Student: The target is a bacterial DapH/DapD/GlmU-related protein: MRGLRYYTIGDYGRRALWAVVQPFFRYSPRWIWGWRNLLLRSFGAQVAAGVRIYPTARLHQPWNLQIGARTTIAWQTTLYALGPIVIGQDCVISQGSHLCAGSHDFRDPEFPLLKLPIQIGDGVWIASEAFIGPGVTLGDRAVVGARSVVVRSVAPGTVVAGNPARPVGDR

The starting minibinder is: MDKKLLKRVLKNMKALAKMLAAGEDGDEEAKKFLKHMKAGIEVLKAMYAAAGSDDEEENEEFQKLFDEIESYL

Folding the sequences together gives this model.
Amino acid sequence: MRGLRYYTIGDYGRRALWAVVQPFFRYSPRWIWGWRNLLLRSFGAQVAAGVRIYPTARLHQPWNLQIGARTTIAWQTTLYALGPIVIGQDCVISQGSHLCAGSHDFRDPEFPLLKLPIQIGDGVWIASEAFIGPGVTLGDRAVVGARSVVVRSVAPGTVVAGNPARPVGDR
Amino acid sequence: MDKKLLKRVLKNMKALAKMLAAGEDGDEEAKKFLKHMKAGIEVLKAMYAAAGSDDEEENEEFQKLFDEIESYL
Repeated sequence: MRGLRYYTIGDYGRRALWAVVQPFFRYSPRWIWGWRNLLLRSFGAQVAAGVRIYPTARLHQPWNLQIGARTTIAWQTTLYALGPIVIGQDCVISQGSHLCAGSHDFRDPEFPLLKLPIQIGDGVWIASEAFIGPGVTLGDRAVVGARSVVVRSVAPGTVVAGNPARPVGDR
Repeated sequence: MDKKLLKRVLKNMKALAKMLAAGEDGDEEAKKFLKHMKAGIEVLKAMYAAAGSDDEEENEEFQKLFDEIESYL
């Protein structure tokens, strides 16, 4: 019902084709990093040189992704790009982490979809199985501890951990 | 159906299939992936056919791409 209001006819076409070609991403040999980058670029992602994305990463709506040079996106991650997800260079997004650029406004009776961006600076390390919420900015060189739930932006060079994540140190 | 996007994907698949087919004999992971690609090409052909097109030049162009990819599989 409300989901159809948020997508154009062309969006459904791209989403359908992406769904069909995802096995060529998912089942590709790990060592052919360039193939996965090229496939994402075909669907409108901005993927810089040296990016390494594991085949089991789940990437939604590649046209909303921007990934900076030499960034690694590890296995079994989720980039849920209903809103833009922009990741700088030299980042590591570790196994199982979830970047969620979408939400709903539950206080509004219409329950509208919110497409809120995630912005990650350069040299950021997101450790295993972390959750990055919609609208969050992680400043350059920020560190997110394993299994942390980040729902507020993180200043550059700050180490956060916990649920909800709180500063626990500096990098 | 966004046929421009599909054409881009098919050209990229052709380049990949050619590269993997020229690779070392006995690379079983590459051979397994080429088999997945063979199956996936059939799905893409069915999607193209279901979308329908009266443009004979376009149909011939896509058929050539499918045939070229399959020649490496």

How does it sit?

Tutor: All structures and outcomes here are computed predictions, not measurements. In the binder's first helix, L5, L6 and V9 cover a patch around target L17 and F43, R8 and N12 hydrogen-bond to target S42, M13 meets target F24, and L16 meets target I32 and W35. Its second helix runs past target W31, P29, Y27, F24 and V20.

Student: Does L44W improve complementarity with the target?

Tutor: No, predicted binding worsens greatly. Binder L44, in the second helix, rests against target V20 and F24. With tryptophan no reliable pose emerges, perhaps because the ring is too bulky.

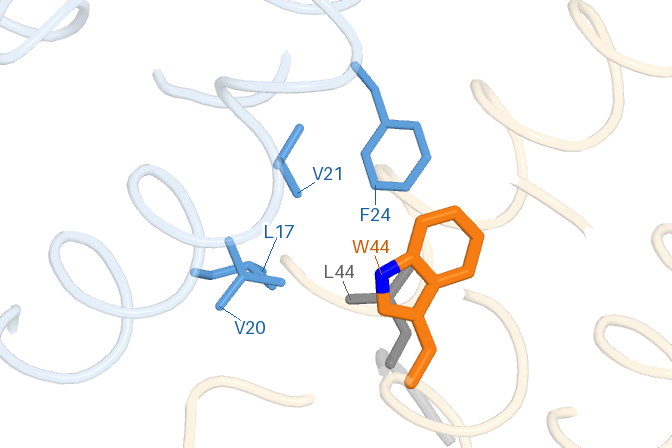
L44W beside target V20 and F24, with the old side chain gray, the new one orange and target residues blue. Only one of the repeated predictions is pictured each time, with dashes for its possible hydrogen bonds; only those that persist from model to model count as bonds in the text.

Student: Is V9T deleterious to binding?

Tutor: Yes, it is predicted to be. Binder V9 packs against target F43, whereas threonine only grazes V21 and F43, and binder L5 loses target S42. A hydroxyl probably suits this greasy patch poorly.

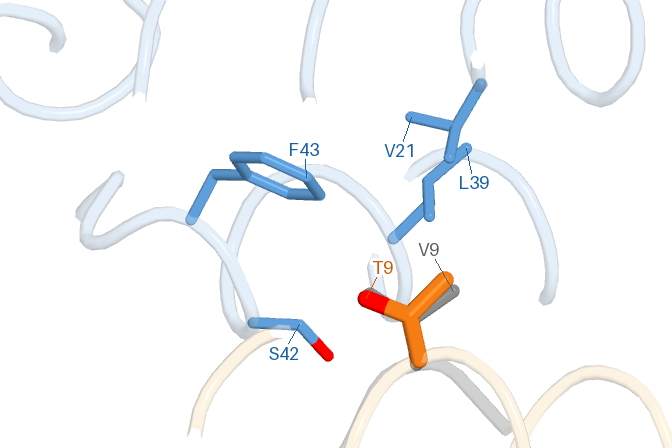
V9T beside target V21 and F43.

Student: Would L16F outcompete the parent sequence, our best so far?

Tutor: No, it is expected to lose badly. Leucine fits against target I32 and W35, while the phenylalanine design cannot be placed confidently, suggesting limited room.

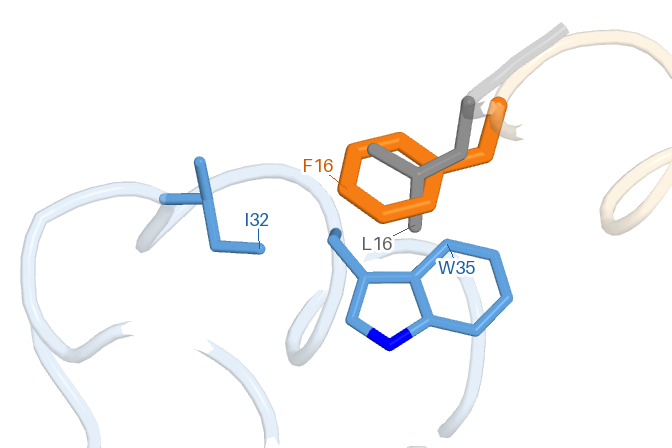
L16F beside target I32 and W35.

Student: Does L44H improve the fit?

Tutor: No, modelled binding is far worse, with no dependable pose. A polar ring seems a poor substitute for leucine against target V20 and F24.

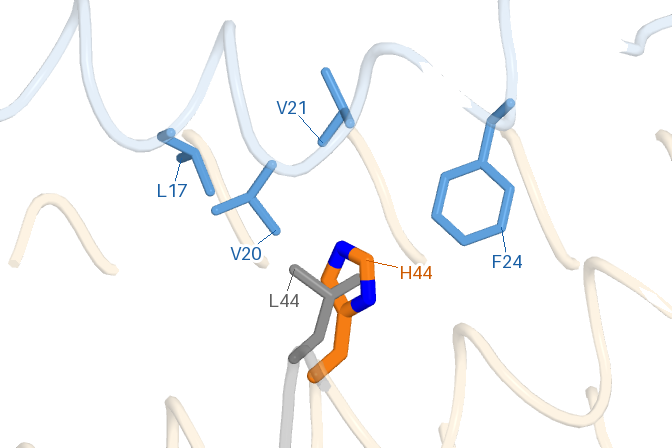
L44H beside target V20 and F24.

Student: Is L44E harmful?

Tutor: Yes, severely in the prediction, and the pose is uncertain. Burying a charge against target V20 and F24 is probably costly. Together, the replacements here suggest a need for a medium-sized hydrophobic side chain.

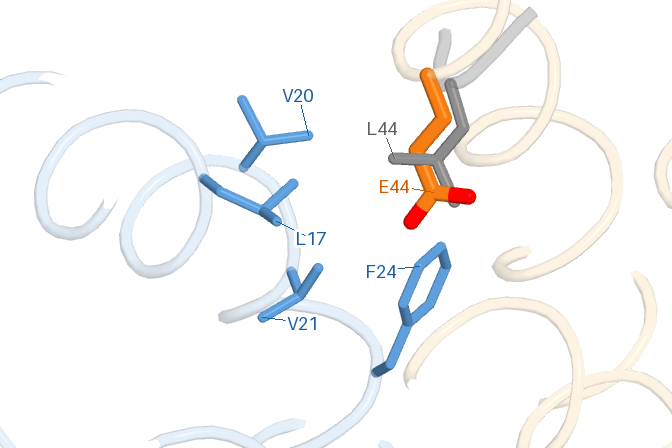
L44E beside target V20 and F24.

Student: Would M37F beat the parent sequence?

Tutor: Plausibly not; they are predicted to be evenly matched. In the second helix, phenylalanine packs against target F24, which methionine only brushes. However, binder L5, L16 and D27 lose target S42, I32 and W31 respectively, possibly cancelling the gain.

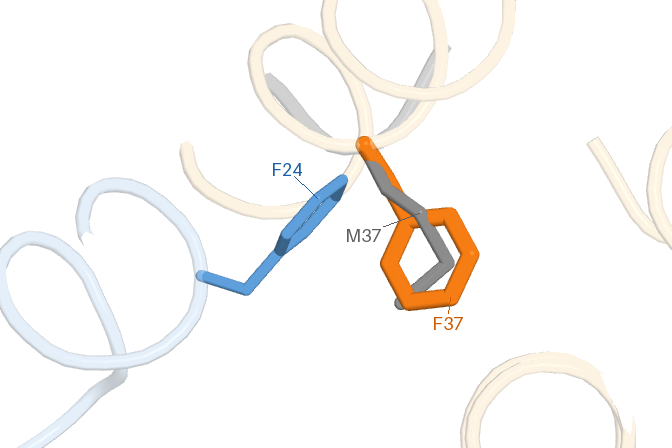
M37F beside target F24.

Student: Does L5M improve complementarity?

Tutor: No, predicted binding is about unchanged, so the parent sequence stays. Methionine keeps target L17 and F43 and trades S42 for R14, while binder D27 loses target W31. Either hydrophobic chain seems adequate.

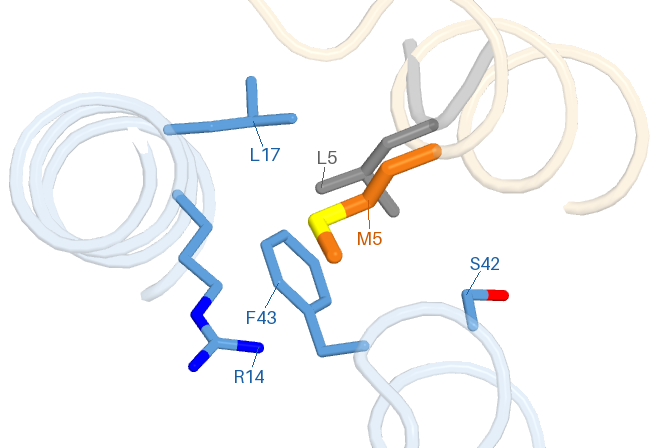
L5M beside target R14, L17, S42 and F43.

Student: Is L16K+F33Q deleterious?

Tutor: Yes, computed binding is far worse, with no trustworthy pose. Binder L16 covers target I32 and W35, and binder F33 covers target F24 and Y27 through P29. Polar replacements probably suit those surfaces poorly, though neither can be blamed individually.

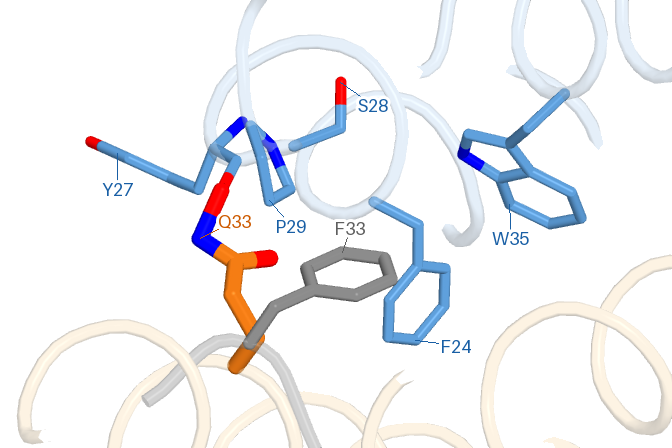
F33Q beside target F24, Y27, S28 and P29.

Student: Would H36M outcompete the parent sequence?

Tutor: Yes, it is predicted to, and this design becomes the parent sequence. Histidine, in the second helix, meets only target Y27, while methionine also reaches P23 and F24. A flexible nonpolar chain may follow these rings better, outweighing the packing lost by binder R8 on target S42 and by binder D27 and E29 on target W31.

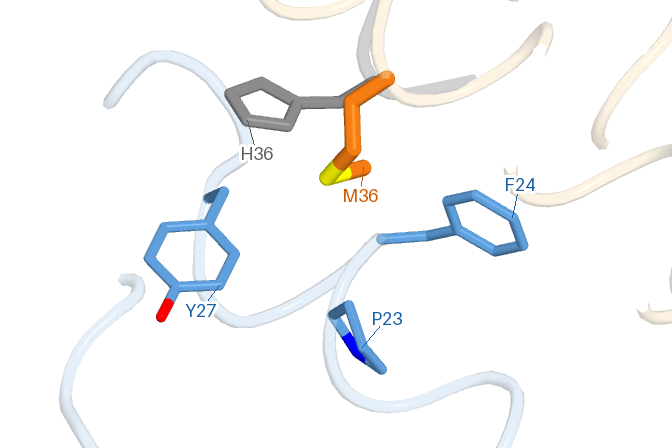
H36M beside target P23, F24 and Y27.

Student: Does L16A improve the interface?

Tutor: No, predicted binding worsens. Alanine keeps target W35 but loses I32. Binder M19 picks up target I32, binder F33 gains target W35, and binder N12 bonds to target L38's backbone, but these apparently cannot make up for leucine.

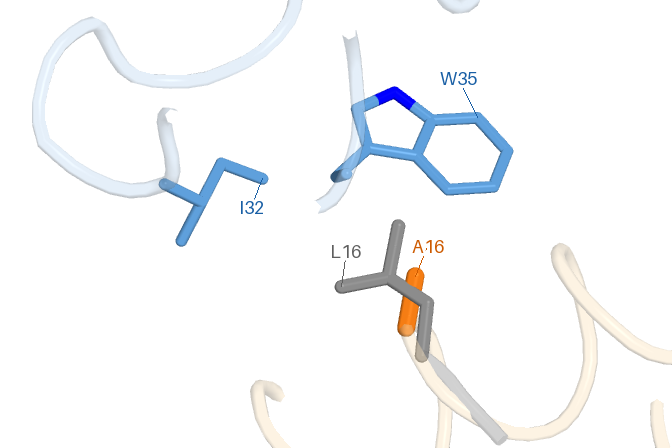
L16A beside target I32 and W35.

Student: Is N12L deleterious?

Tutor: No, it is predicted to be advantageous, and it is carried forward. Asparagine's hydrogen bond to target S42 gives way to packing against target L38 and L39 and a backbone hydrogen bond with W35. Binder M13 loses target W35, but covering those leucines probably matters more.

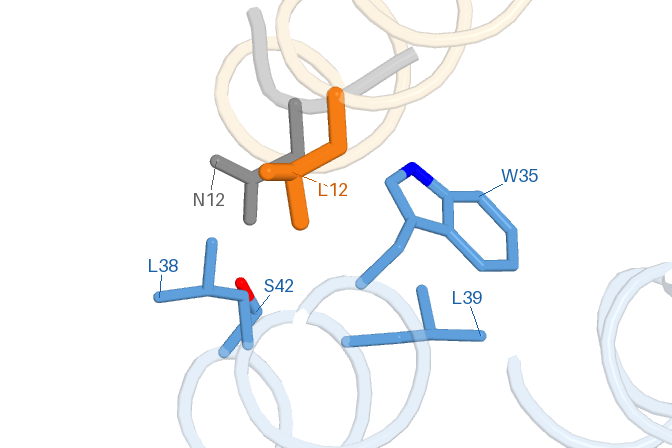
N12L beside target W35, L38, L39 and S42.

Student: Would L16A+F33M outcompete this parent sequence?

Tutor: Yes, it is expected to, and both replacements are kept. Alanine again gives up target I32, while methionine loses target Y27 but gains I32 and W35. Binder K32 picks up target Y27, and binder M47 loses target V20. Methionine may fill space that alanine frees, but F33M never appears alone and N12L is now present, so the credit cannot be divided.

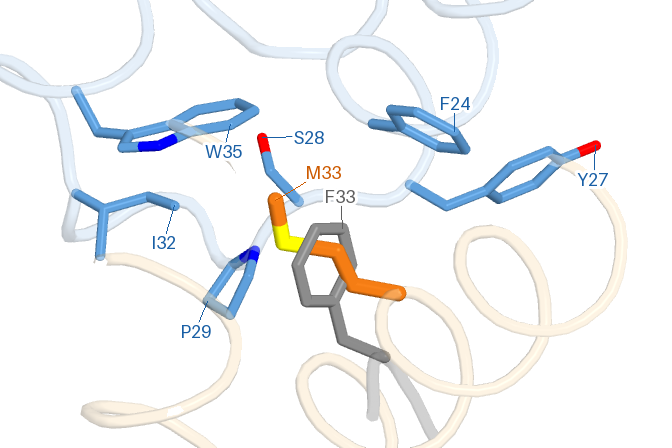
F33M beside target F24, Y27, I32 and W35.

Student: Does V9S+K32Y improve complementarity?

Tutor: No, predicted binding falls sharply, leaving no reliable pose. Binder V9 lies against target F43, and binder K32 against target Y27. Serine may share threonine's polarity problem, though tyrosine could also contribute.

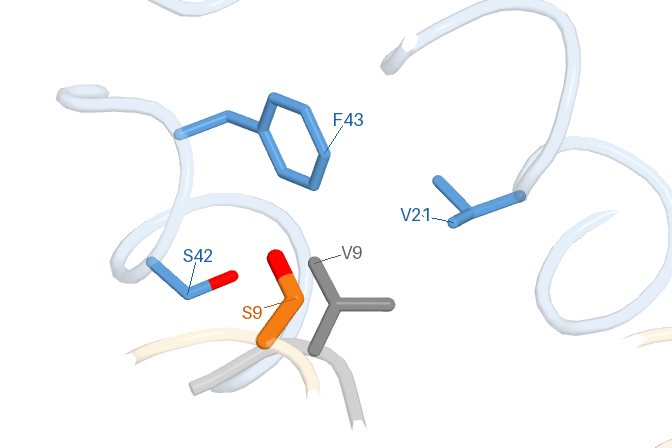
V9S beside target V21, S42 and F43.

Student: Is R8G harmful?

Tutor: Yes, modelled binding is far worse. Arginine hydrogen-bonds to target S42's backbone, whereas glycine makes no lasting contact. Glycine may also loosen the binder's first helix.

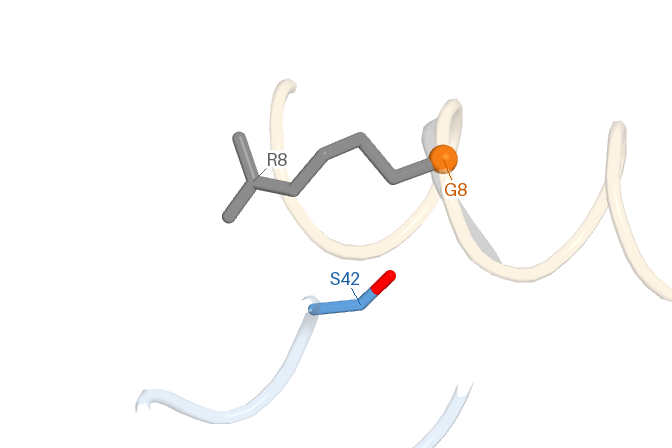
R8G beside target S42.

Student: Would M13N+A30V beat the parent sequence?

Tutor: No, it is predicted to lose heavily. Binder position 13 still meets target F24, and position 30 still skims target P29, so their own contacts do not explain it. Elsewhere, binder L12 and M36 lose target W35 and P23, and binder E29 loses its bond to target R30's backbone, suggesting a shifted fit.

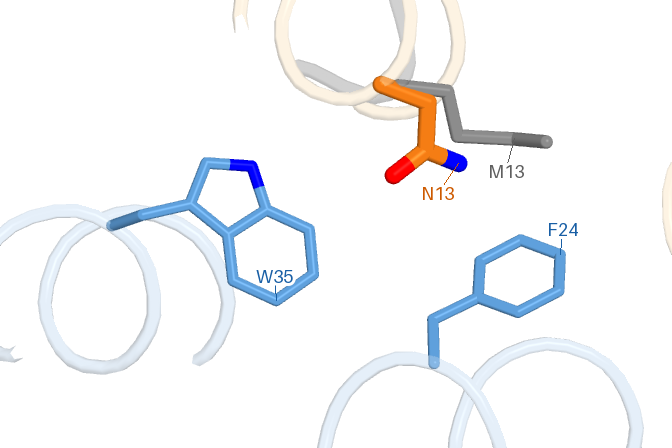
M13N beside target F24 and W35.

Student: Does L5Y+L6I improve the fit?

Tutor: No, computed binding worsens greatly, and the placement is uncertain. Binder L5 nestles against target L17, S42 and F43, while binder L6 only brushes L17. Tyrosine's bulk or isoleucine's branching near the backbone could be responsible.

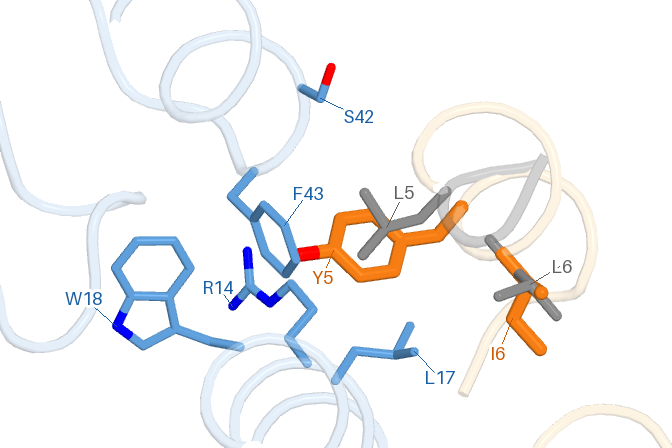
L5Y+L6I laid onto the earlier design's pose, beside target L17, S42 and F43.

Student: Is R8F+V43A deleterious?

Tutor: Yes, strongly in the prediction, with no convincing pose. Phenylalanine cannot reproduce arginine's hydrogen bond to target S42, and alanine offers target V20 less surface than valine does. Either loss may matter.

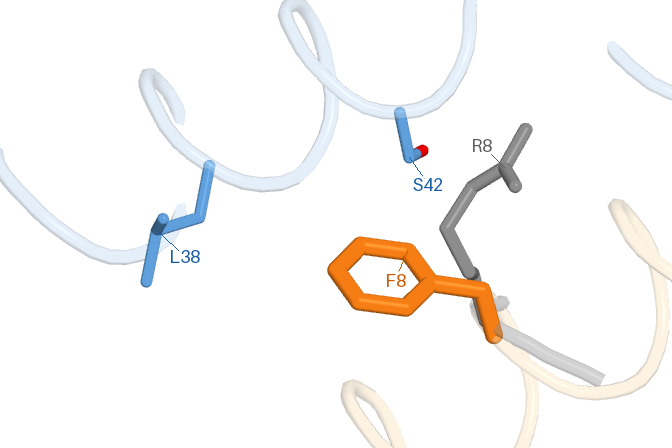
R8F beside target L38 and S42.

Student: Which design is best overall?

Tutor: N12L+L16A+F33M+H36M, which has a confidently modelled interface and is predicted to bind far better than the start: MDKKLLKRVLKLMKAAAKMLAAGEDGDEEAKKMLKMMKAGIEVLKAMYAAAGSDDEEENEEFQKLFDEIESYL

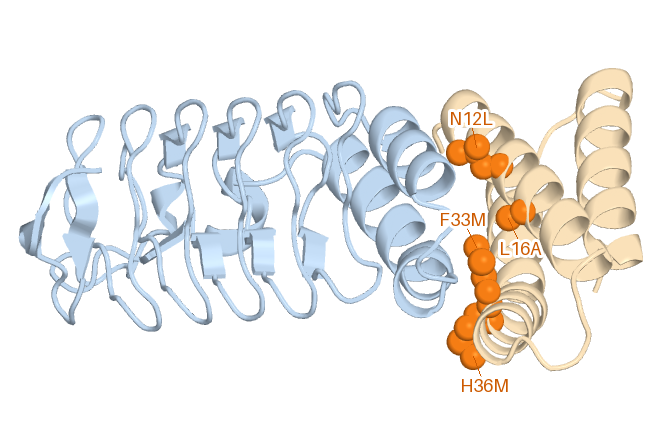
The final complex, with the target pale blue, the binder pale orange and side chains that differ from the start as orange spheres.

Student: What does this target want from a binder?

Tutor: The predictions favor medium-sized nonpolar side chains along its hydrophobic face. On the binder's first helix, that means leucine or methionine at 5 and valine at 9 against target F43, and leucine at 12 against target L38 and L39. Arginine at 8 adds a hydrogen bond to target S42's backbone.

On the second helix, they favor methionine at 36 across target P23, F24 and Y27, and leucine at 44 against target V20. Methionine at 33, paired with alanine at 16, covers target I32 and W35.

They argue against bulky, polar or charged residues at binder position 44, a hydroxyl at 9, glycine at 8, phenylalanine at 16, and trimming 16 to alanine on its own.